Target, the FAD assembly factor SdhE from Rhodobacterales: MSGIPYDQLKETPGAHAGETPEHRVKRLAMRSMRRGIKEMDIILTRYADDHLEDMSADELDLYEALLGENDQDLYQWVSGQQDAPEALSELISRIANHMQSR

Starting design, a 65-residue minibinder: SPDDERLAQLASNYDHKREGFLKALAPGASTPDQRDMVAFHRREYVAARDALLELVVRLQREARQ

This is the structural model for those sequences.
């Protein structure tokens, strides 16, 4: 039985199956750099530069799900203007704390 | 406003450095010269990104006052 509710991750089963970890990290780094608003570009790129290579497969799954969200929603969550969905709440907190650190 | 002008300046510089970095990445980094090119543009991009993010964080904090 899956330990994570499938519907809360917003991930398509089998997407990118067989992809090497190195290829996955590069793909997600590029998605972090190509956001619809500049605030999310800079926030996510710095987080990705510092953390992406150290993420487990489960952490990468969650990060990839986060990248599928609307950029205005993401900004409201990381800035604290709105509560993040429960499934993303811990990751959003990590990103928000990371942007505040020097 | 002064903050608006500075934000525009930093955003423009970020866009410029980001484009330079992405162009340096496109051919790959298989030779020492290519790796040096990527490293130079990465440093410029990171500096521009961090300067812009610092202002965004400050403005975000001030908005929460």
């Amino acid at each position: 039985m899956s330990g994570i509710p499938y519907d809360q991750l917003k991930e398509t089963p089998g997407a990118h199956a067989g992809e090497t970890p190195e290829h996955r990290v590069k793909r997600l780094a590029m998605r972090s750099m190509r956001r619809g608003i500049k605030e999310m570009d800079i926030i996510l790129t710095r987080y990705a530069d510092d953390h992406l290579e150290d993420m487990s497969a489960d952490e990468l799954d969650l990060y990839e799900a986060l990248l599928g969200e609307n950029d205005q929603d993401l900004y409201q969550w990381v800035s604290g203007q709105q509560d993040a969905p429960e499934a993303l709440s811990e990751l959003i907190s990590r990103i928000a704390n990371h942007m505040q650190s020097r | 406003s002064p903050d608006d002008e500075r934000l525009a300046q930093l955003a423009s510089n970020y866009d410029h450095k980001r484009e330079g970095f992405l162009k340096a990445l496109a051919p790959g980094a298989s030779t020492p010269d290519q790796r040096d090119m990527v490293a130079f543009h990465r440093r410029e991009y990171v500096a521009a990104r961090d300067a812009l993010l610092e202002l965004v964080v400050r403005l975000q904090r001030e908005a929460r006052q």

The site considered here was largely helical. It combined nonpolar target residues (M30, M33, I42, I43, M99) with basic (R34, K38, R46), acidic (E39, D41, D49) and polar ones (T45, Y75, S79, Q100). All structures were predicted, and every effect was computed by comparing modelled interfaces rather than measured. Each variant was made from the current lead, initially the starting design, which could not be placed on the target with confidence.

## Variant 1: L52R

L52R put a positive charge in place of a leucine in the binder's second helix, which had no assignable contacts. When it was introduced, predicted binding declined. The pose remained uncertain, leaving no structural explanation.

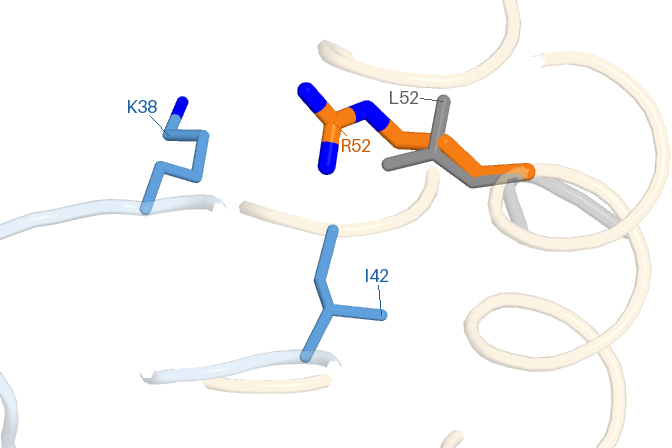
L52R near target K38 and I42, with the old binder overlaid on the new pose; in close-ups the old side chain is gray, the new one orange and target residues blue. In every panel, a dashed line is a polar contact in that particular model; only those that persist from model to model count as bonds in the text.

## Variant 2: R18Q and L52Q

Glutamine replaced R18 in the first helix and L52 in the second, neither with known partners. The model indicated that the pair weakened the interface. A charge and a hydrophobic side chain were removed together, so their effects could not be separated.

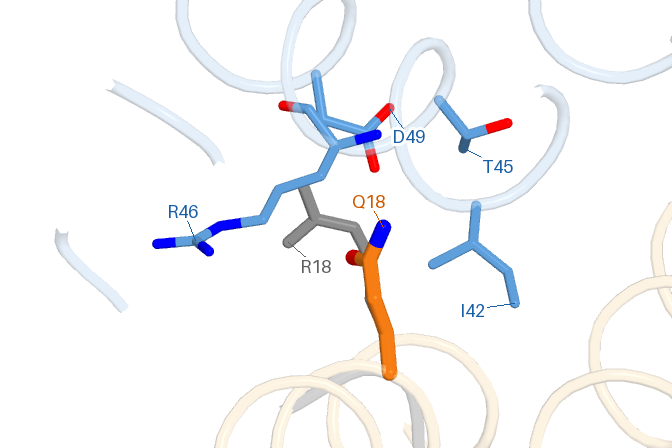
R18Q, overlaid on the old binder, with target I42, T45, R46 and D49.

## Variant 3: Y14L and Q60A

Y14L and Q60A removed a polar group from each helix, at positions with undefined contacts. In the prediction, this variant looked like a step backward. No reliable pose emerged to show why.

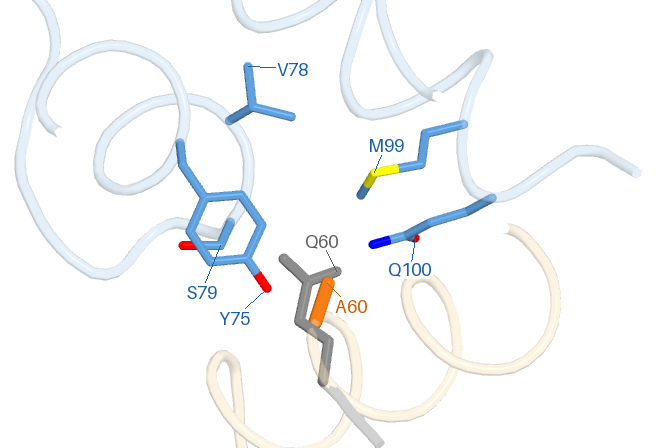
Q60A with target Y75, V78, S79, M99 and Q100.

## Variant 4: L52K and V57I

L52K added a charge to the second helix and V57I added bulk; neither original residue had an established partner. Together they weakened predicted binding, and placement stayed ambiguous. Every polar replacement of L52 had now accompanied a decline, tentatively suggesting a preference for a nonpolar residue.

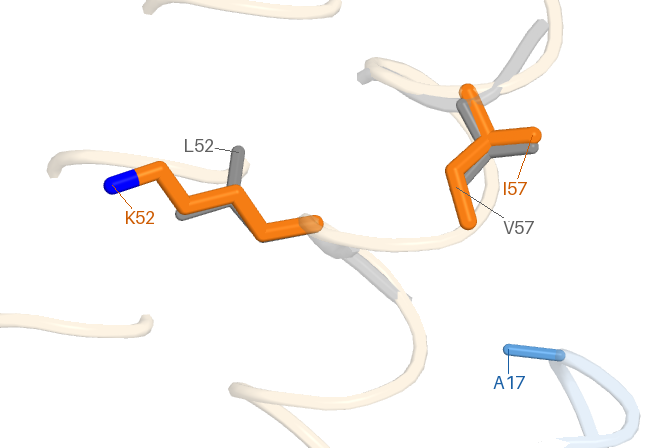
V57I and L52K, overlaid on the old binder, with target A17.

## Variant 5: Q60Y and R61I

Q60Y and R61I made the end of the second helix, whose contacts were unknown, more hydrophobic. For this pair, modelled binding got worse. The complex was too uncertain to interpret.

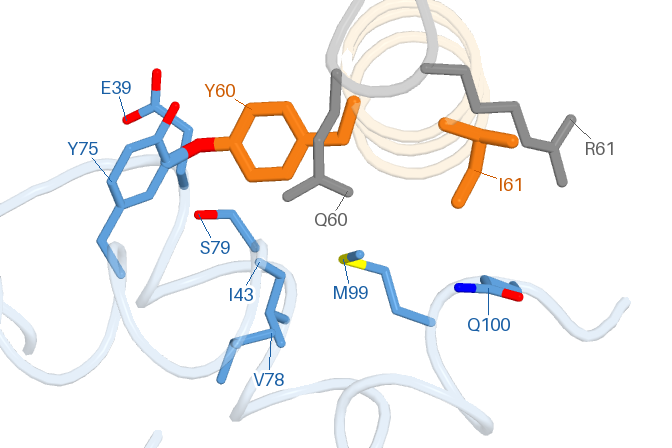
Q60Y and R61I with target E39, I43, Y75, V78, S79, M99 and Q100.

## Variant 6: R18F and Y45H

R18F exchanged a charge for an aromatic ring in the first helix, and Y45H shrank a ring in the second, both without defined contacts. Following these substitutions, the target was expected to be bound less well than by the current lead. The pose stayed unresolved, as did the cause.

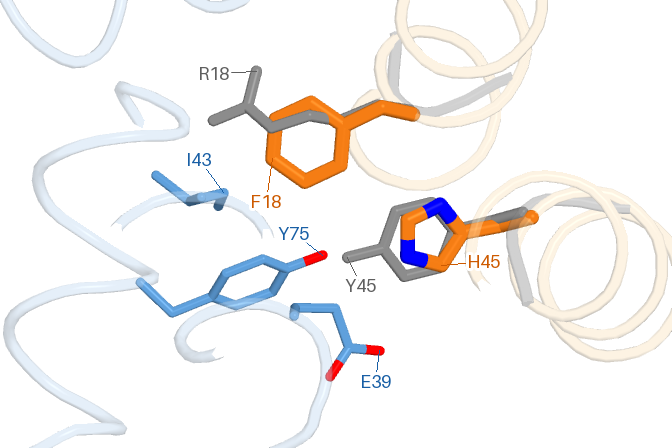
R18F and Y45H, overlaid on the old binder, with target E39, I43 and Y75.

## Variant 7: L53V and R64E

L53V shortened a side chain and R64E reversed a charge, at second-helix positions with no known partners. When both were introduced, computed binding fell, again without a dependable pose. Valine suits helices less than leucine does, but its effect was not isolated.

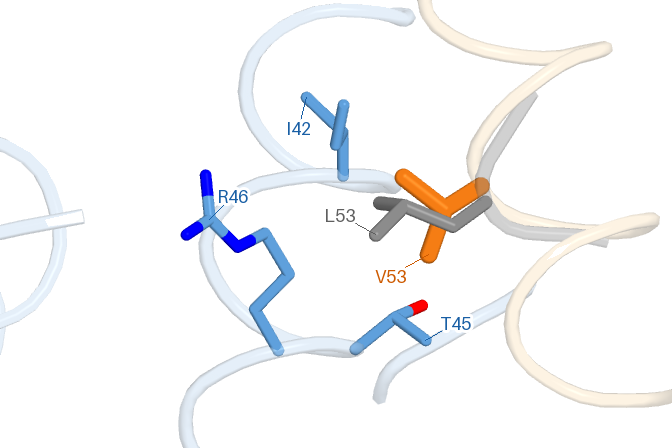
L53V, overlaid on the old binder, with target I42, T45 and R46.

## Variant 8: D15W

D15W placed a large aromatic residue at an acidic first-helix position whose contacts were undetermined. According to the model, it weakened the interface. No trustworthy contacts appeared to account for this.

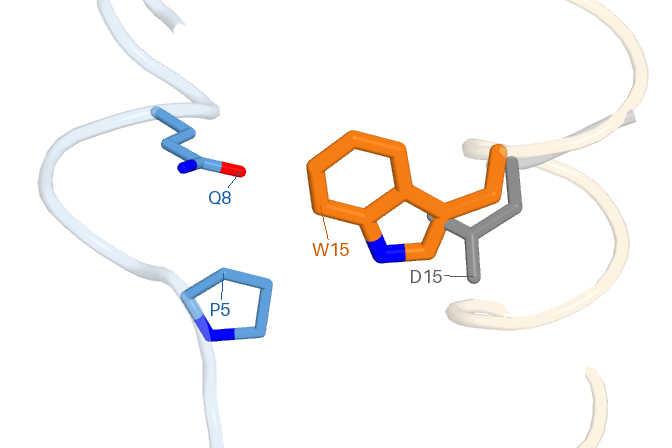
D15W, overlaid on the old binder, with target P5 and Q8.

## Variant 9: L53P

L53P put proline within the second helix, replacing a leucine with no assigned contacts. The variant looked like a setback for predicted binding and still lacked a clear pose. Proline cannot donate a backbone hydrogen bond and may have distorted the helix.

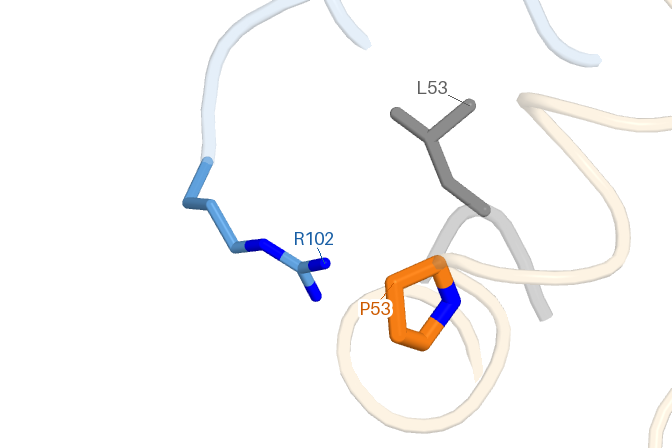
L53P, overlaid on the old binder, with target R102.

## Variant 10: D15E

D15E lengthened the first-helix aspartate, still without a known partner, while preserving its charge. It weakened modelled binding, and the pose remained unclear. Together with D15W, this hinted that side-chain size mattered here.

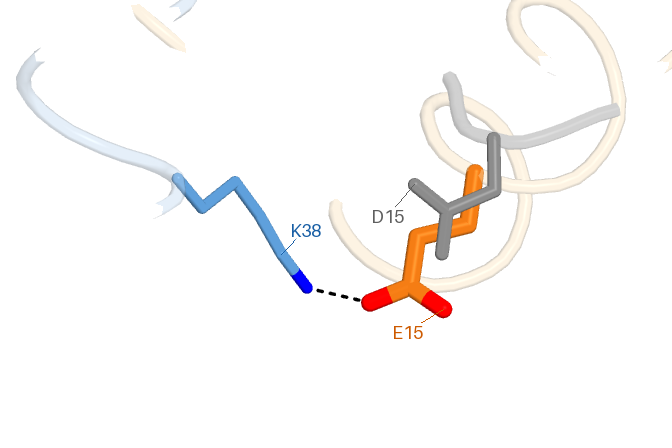
D15E with target K38.

## Variant 11: R61I

R61I alone replaced a second-helix arginine with undefined contacts. With this substitution, predicted binding stayed about where it was, and the lead was retained. This pointed to Q60Y as the likelier liability in variant 5, although neither variant had a credible pose.

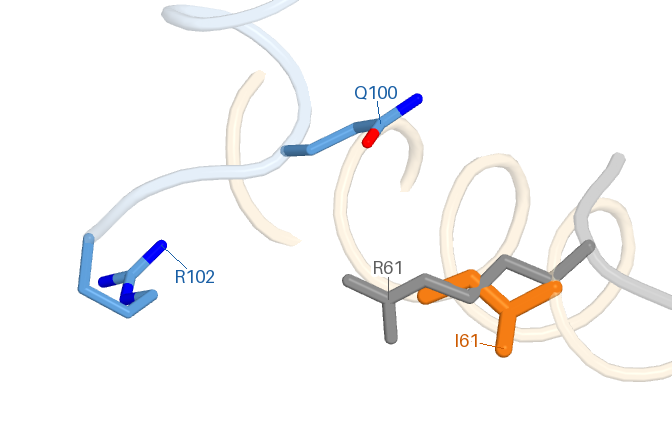
R61I with target Q100 and R102.

## Variant 12: A11E

A11E added an acidic side chain to the first helix, where alanine had no assignable contacts. Following this substitution, the target was predicted to be bound far better, and the variant became the current lead.

The binder now adopted a confident pose, with E11 resting against target K38. An acid near this lysine plausibly helped to settle the orientation, although the modelled contact was packing rather than a salt bridge.

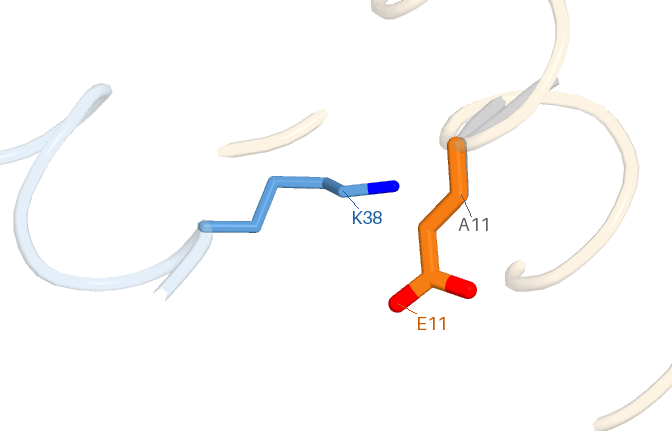
A11E, overlaid on the old binder, with target K38.

## Variant 13: A26N and Y45T

A26N altered a first-helix residue with no persistent contact. Y45T replaced a second-helix tyrosine that packed against target M33 and hydrogen-bonded to target T45. When both were introduced into the current lead, predicted binding declined sharply.

Neither new residue engaged the target consistently. Binder R49 and R61 lost hydrogen bonds to the target's T45 backbone and Q100, respectively. Binder Y14 gained packing with target D41, while E11 approached the like-charged target E39. Threonine was probably too short to replace the ring, although A26N could have contributed.

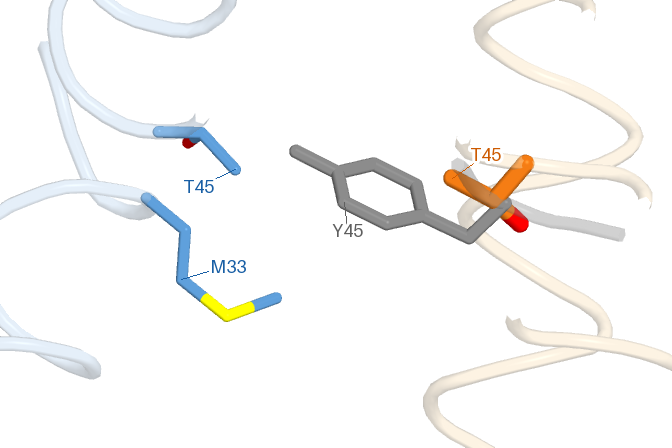
Y45T with target M33 and T45.

## Variant 14: R18K and V38L

R18K changed a first-helix residue that formed a salt bridge with target D41 and a hydrogen bond to the target's M33 backbone. V38L enlarged a second-helix residue with no stable contact. The model indicated that the pair strengthened the interface, and both were carried forward.

K18 preserved both interactions, L38 reached target Y6 and D7, and binder Y14 packed against target D41. However, binder L22 left target M30, binder Y45 and R49 lost their hydrogen bonds to target T45, and E11 neared target E39. The added packing may have outweighed these costs, but neither substitution could be credited alone.

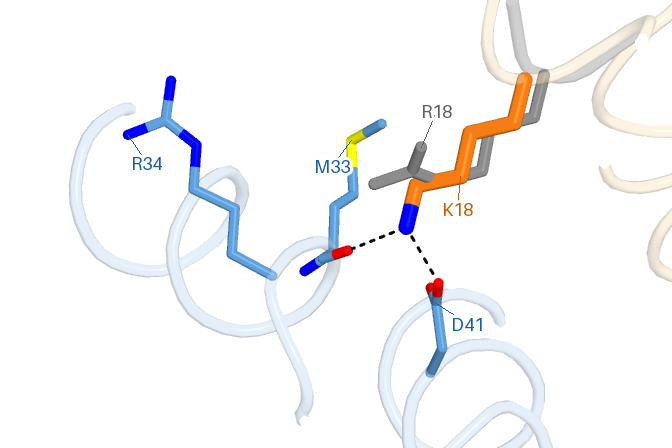
R18K with target M33, R34 and D41.

## Variant 15: R35E and L53Y

In the second helix, R35E reversed a charge that had no regular partner, and L53Y replaced a leucine lying against target I42 and R46. In the prediction, this variant looked like a step backward.

E35 stayed out of steady contact. Y53 retained the leucine's partners, added target I43 and M99, and hydrogen-bonded to R46. Binder L22 and V56 gained packing with target M30 and I42, respectively, while V57 lost target Q100. These mostly enlarged contacts did not explain the decline, which either substitution might have caused.

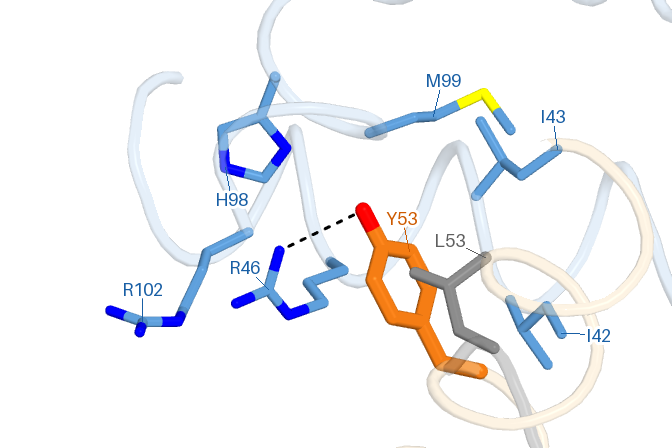
L53Y with target I42, I43, R46, H98, M99 and R102.

## Variant 16: K18L

K18L removed the first-helix amine that paired with target D41 and hydrogen-bonded to the target's M33 backbone. It weakened predicted binding greatly, and the confident pose was lost. Leucine can make neither interaction, suggesting that a positive hydrogen-bond donor anchored the binder. The declines of the pairs containing R18Q and R18F were consistent with this.

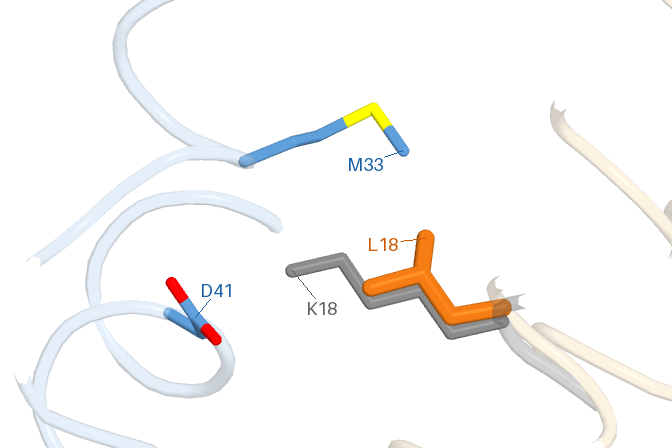
K18L with target M33 and D41.

## Variant 17: A29R and R61A

A29R enlarged a binder loop residue that touched target D7. R61A truncated a second-helix arginine that hydrogen-bonded to target Q100, including its backbone. For this combination, computed binding got worse.

Neither replacement maintained contact, despite the opposite charges of R29 and target D7. Either loss could have been responsible. R61I had been neutral, but in a binder without a defined pose.

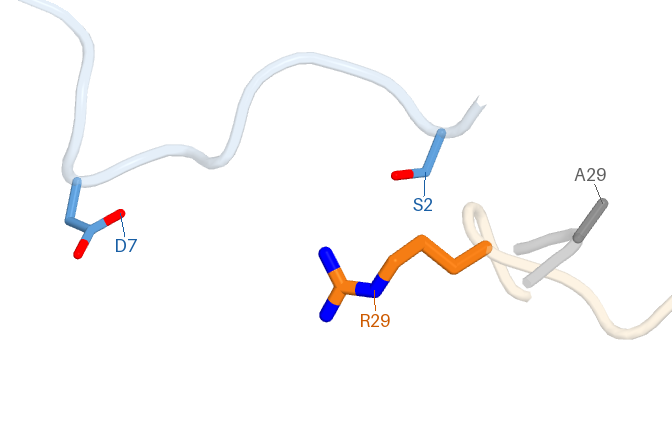
A29R with target S2 and D7.

## Variant 18: L22E

L22E introduced an acid at a first-helix position that packed against target M33. Following this substitution, the target was expected to be bound better, and the variant became the current lead.

E22 kept the M33 contact and added a salt bridge with target R34. Glutamate probably suited this boundary because its methylene groups could meet the methionine while its carboxylate reached the arginine.

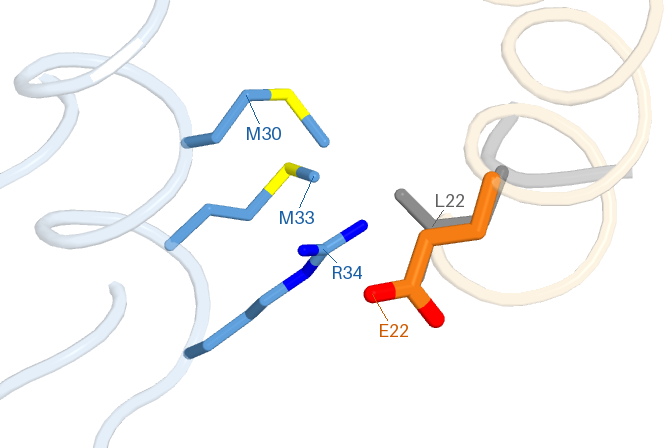
L22E with target M30, M33 and R34.

## What the predictions favored

The best design carried A11E, R18K, L22E and V38L. Its modelled interface was confident, and its predicted binding far exceeded that of the starting design.

Final design: SPDDERLAQLESNYDHKKEGFEKALAPGASTPDQRDMLAFHRREYVAARDALLELVVRLQREARQ

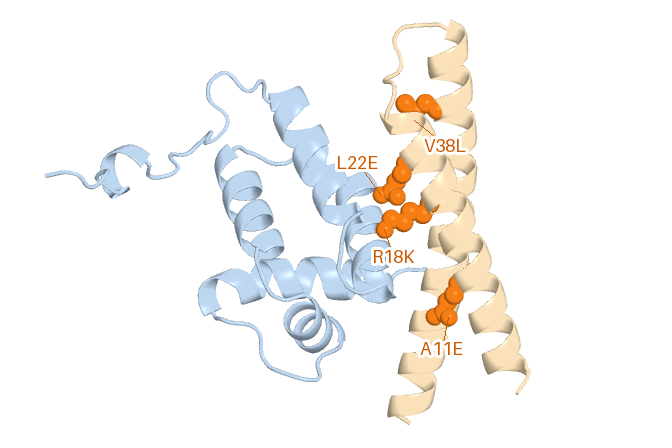
The final complex, with the target pale blue, the binder pale orange and side chains differing from the start shown as orange spheres.

On the binder's first helix, the predictions favored charges complementary to the target: glutamate at 11 beside K38, lysine or arginine at 18 for D41 and the M33 backbone, and glutamate at 22 for R34. Single substitutions supported these positions most directly. Binder D15 also formed a salt bridge with target K38, and Y14 contacted target K38, D41 and I42.

Nonpolar packing favored binder F21 and Y45 against target M33, L25 against M30, L52 and L53 against I42, and V57 against M99 and Q100. On the second helix, binder R42 and R49 paired with target D49, while Q60, R61 and R64 hydrogen-bonded to target Y75, Q100 and the S79 backbone, respectively. Several of these positions were never varied, and the contacts of L38 did not persist in the final model.

The clearest change to avoid was loss of the positive charge at binder position 18. More tentatively, the predictions disfavored a small residue at 45, polar residues at 52, proline at 53, larger residues at 15, and simultaneous loss of the contacts made by A29 and R61.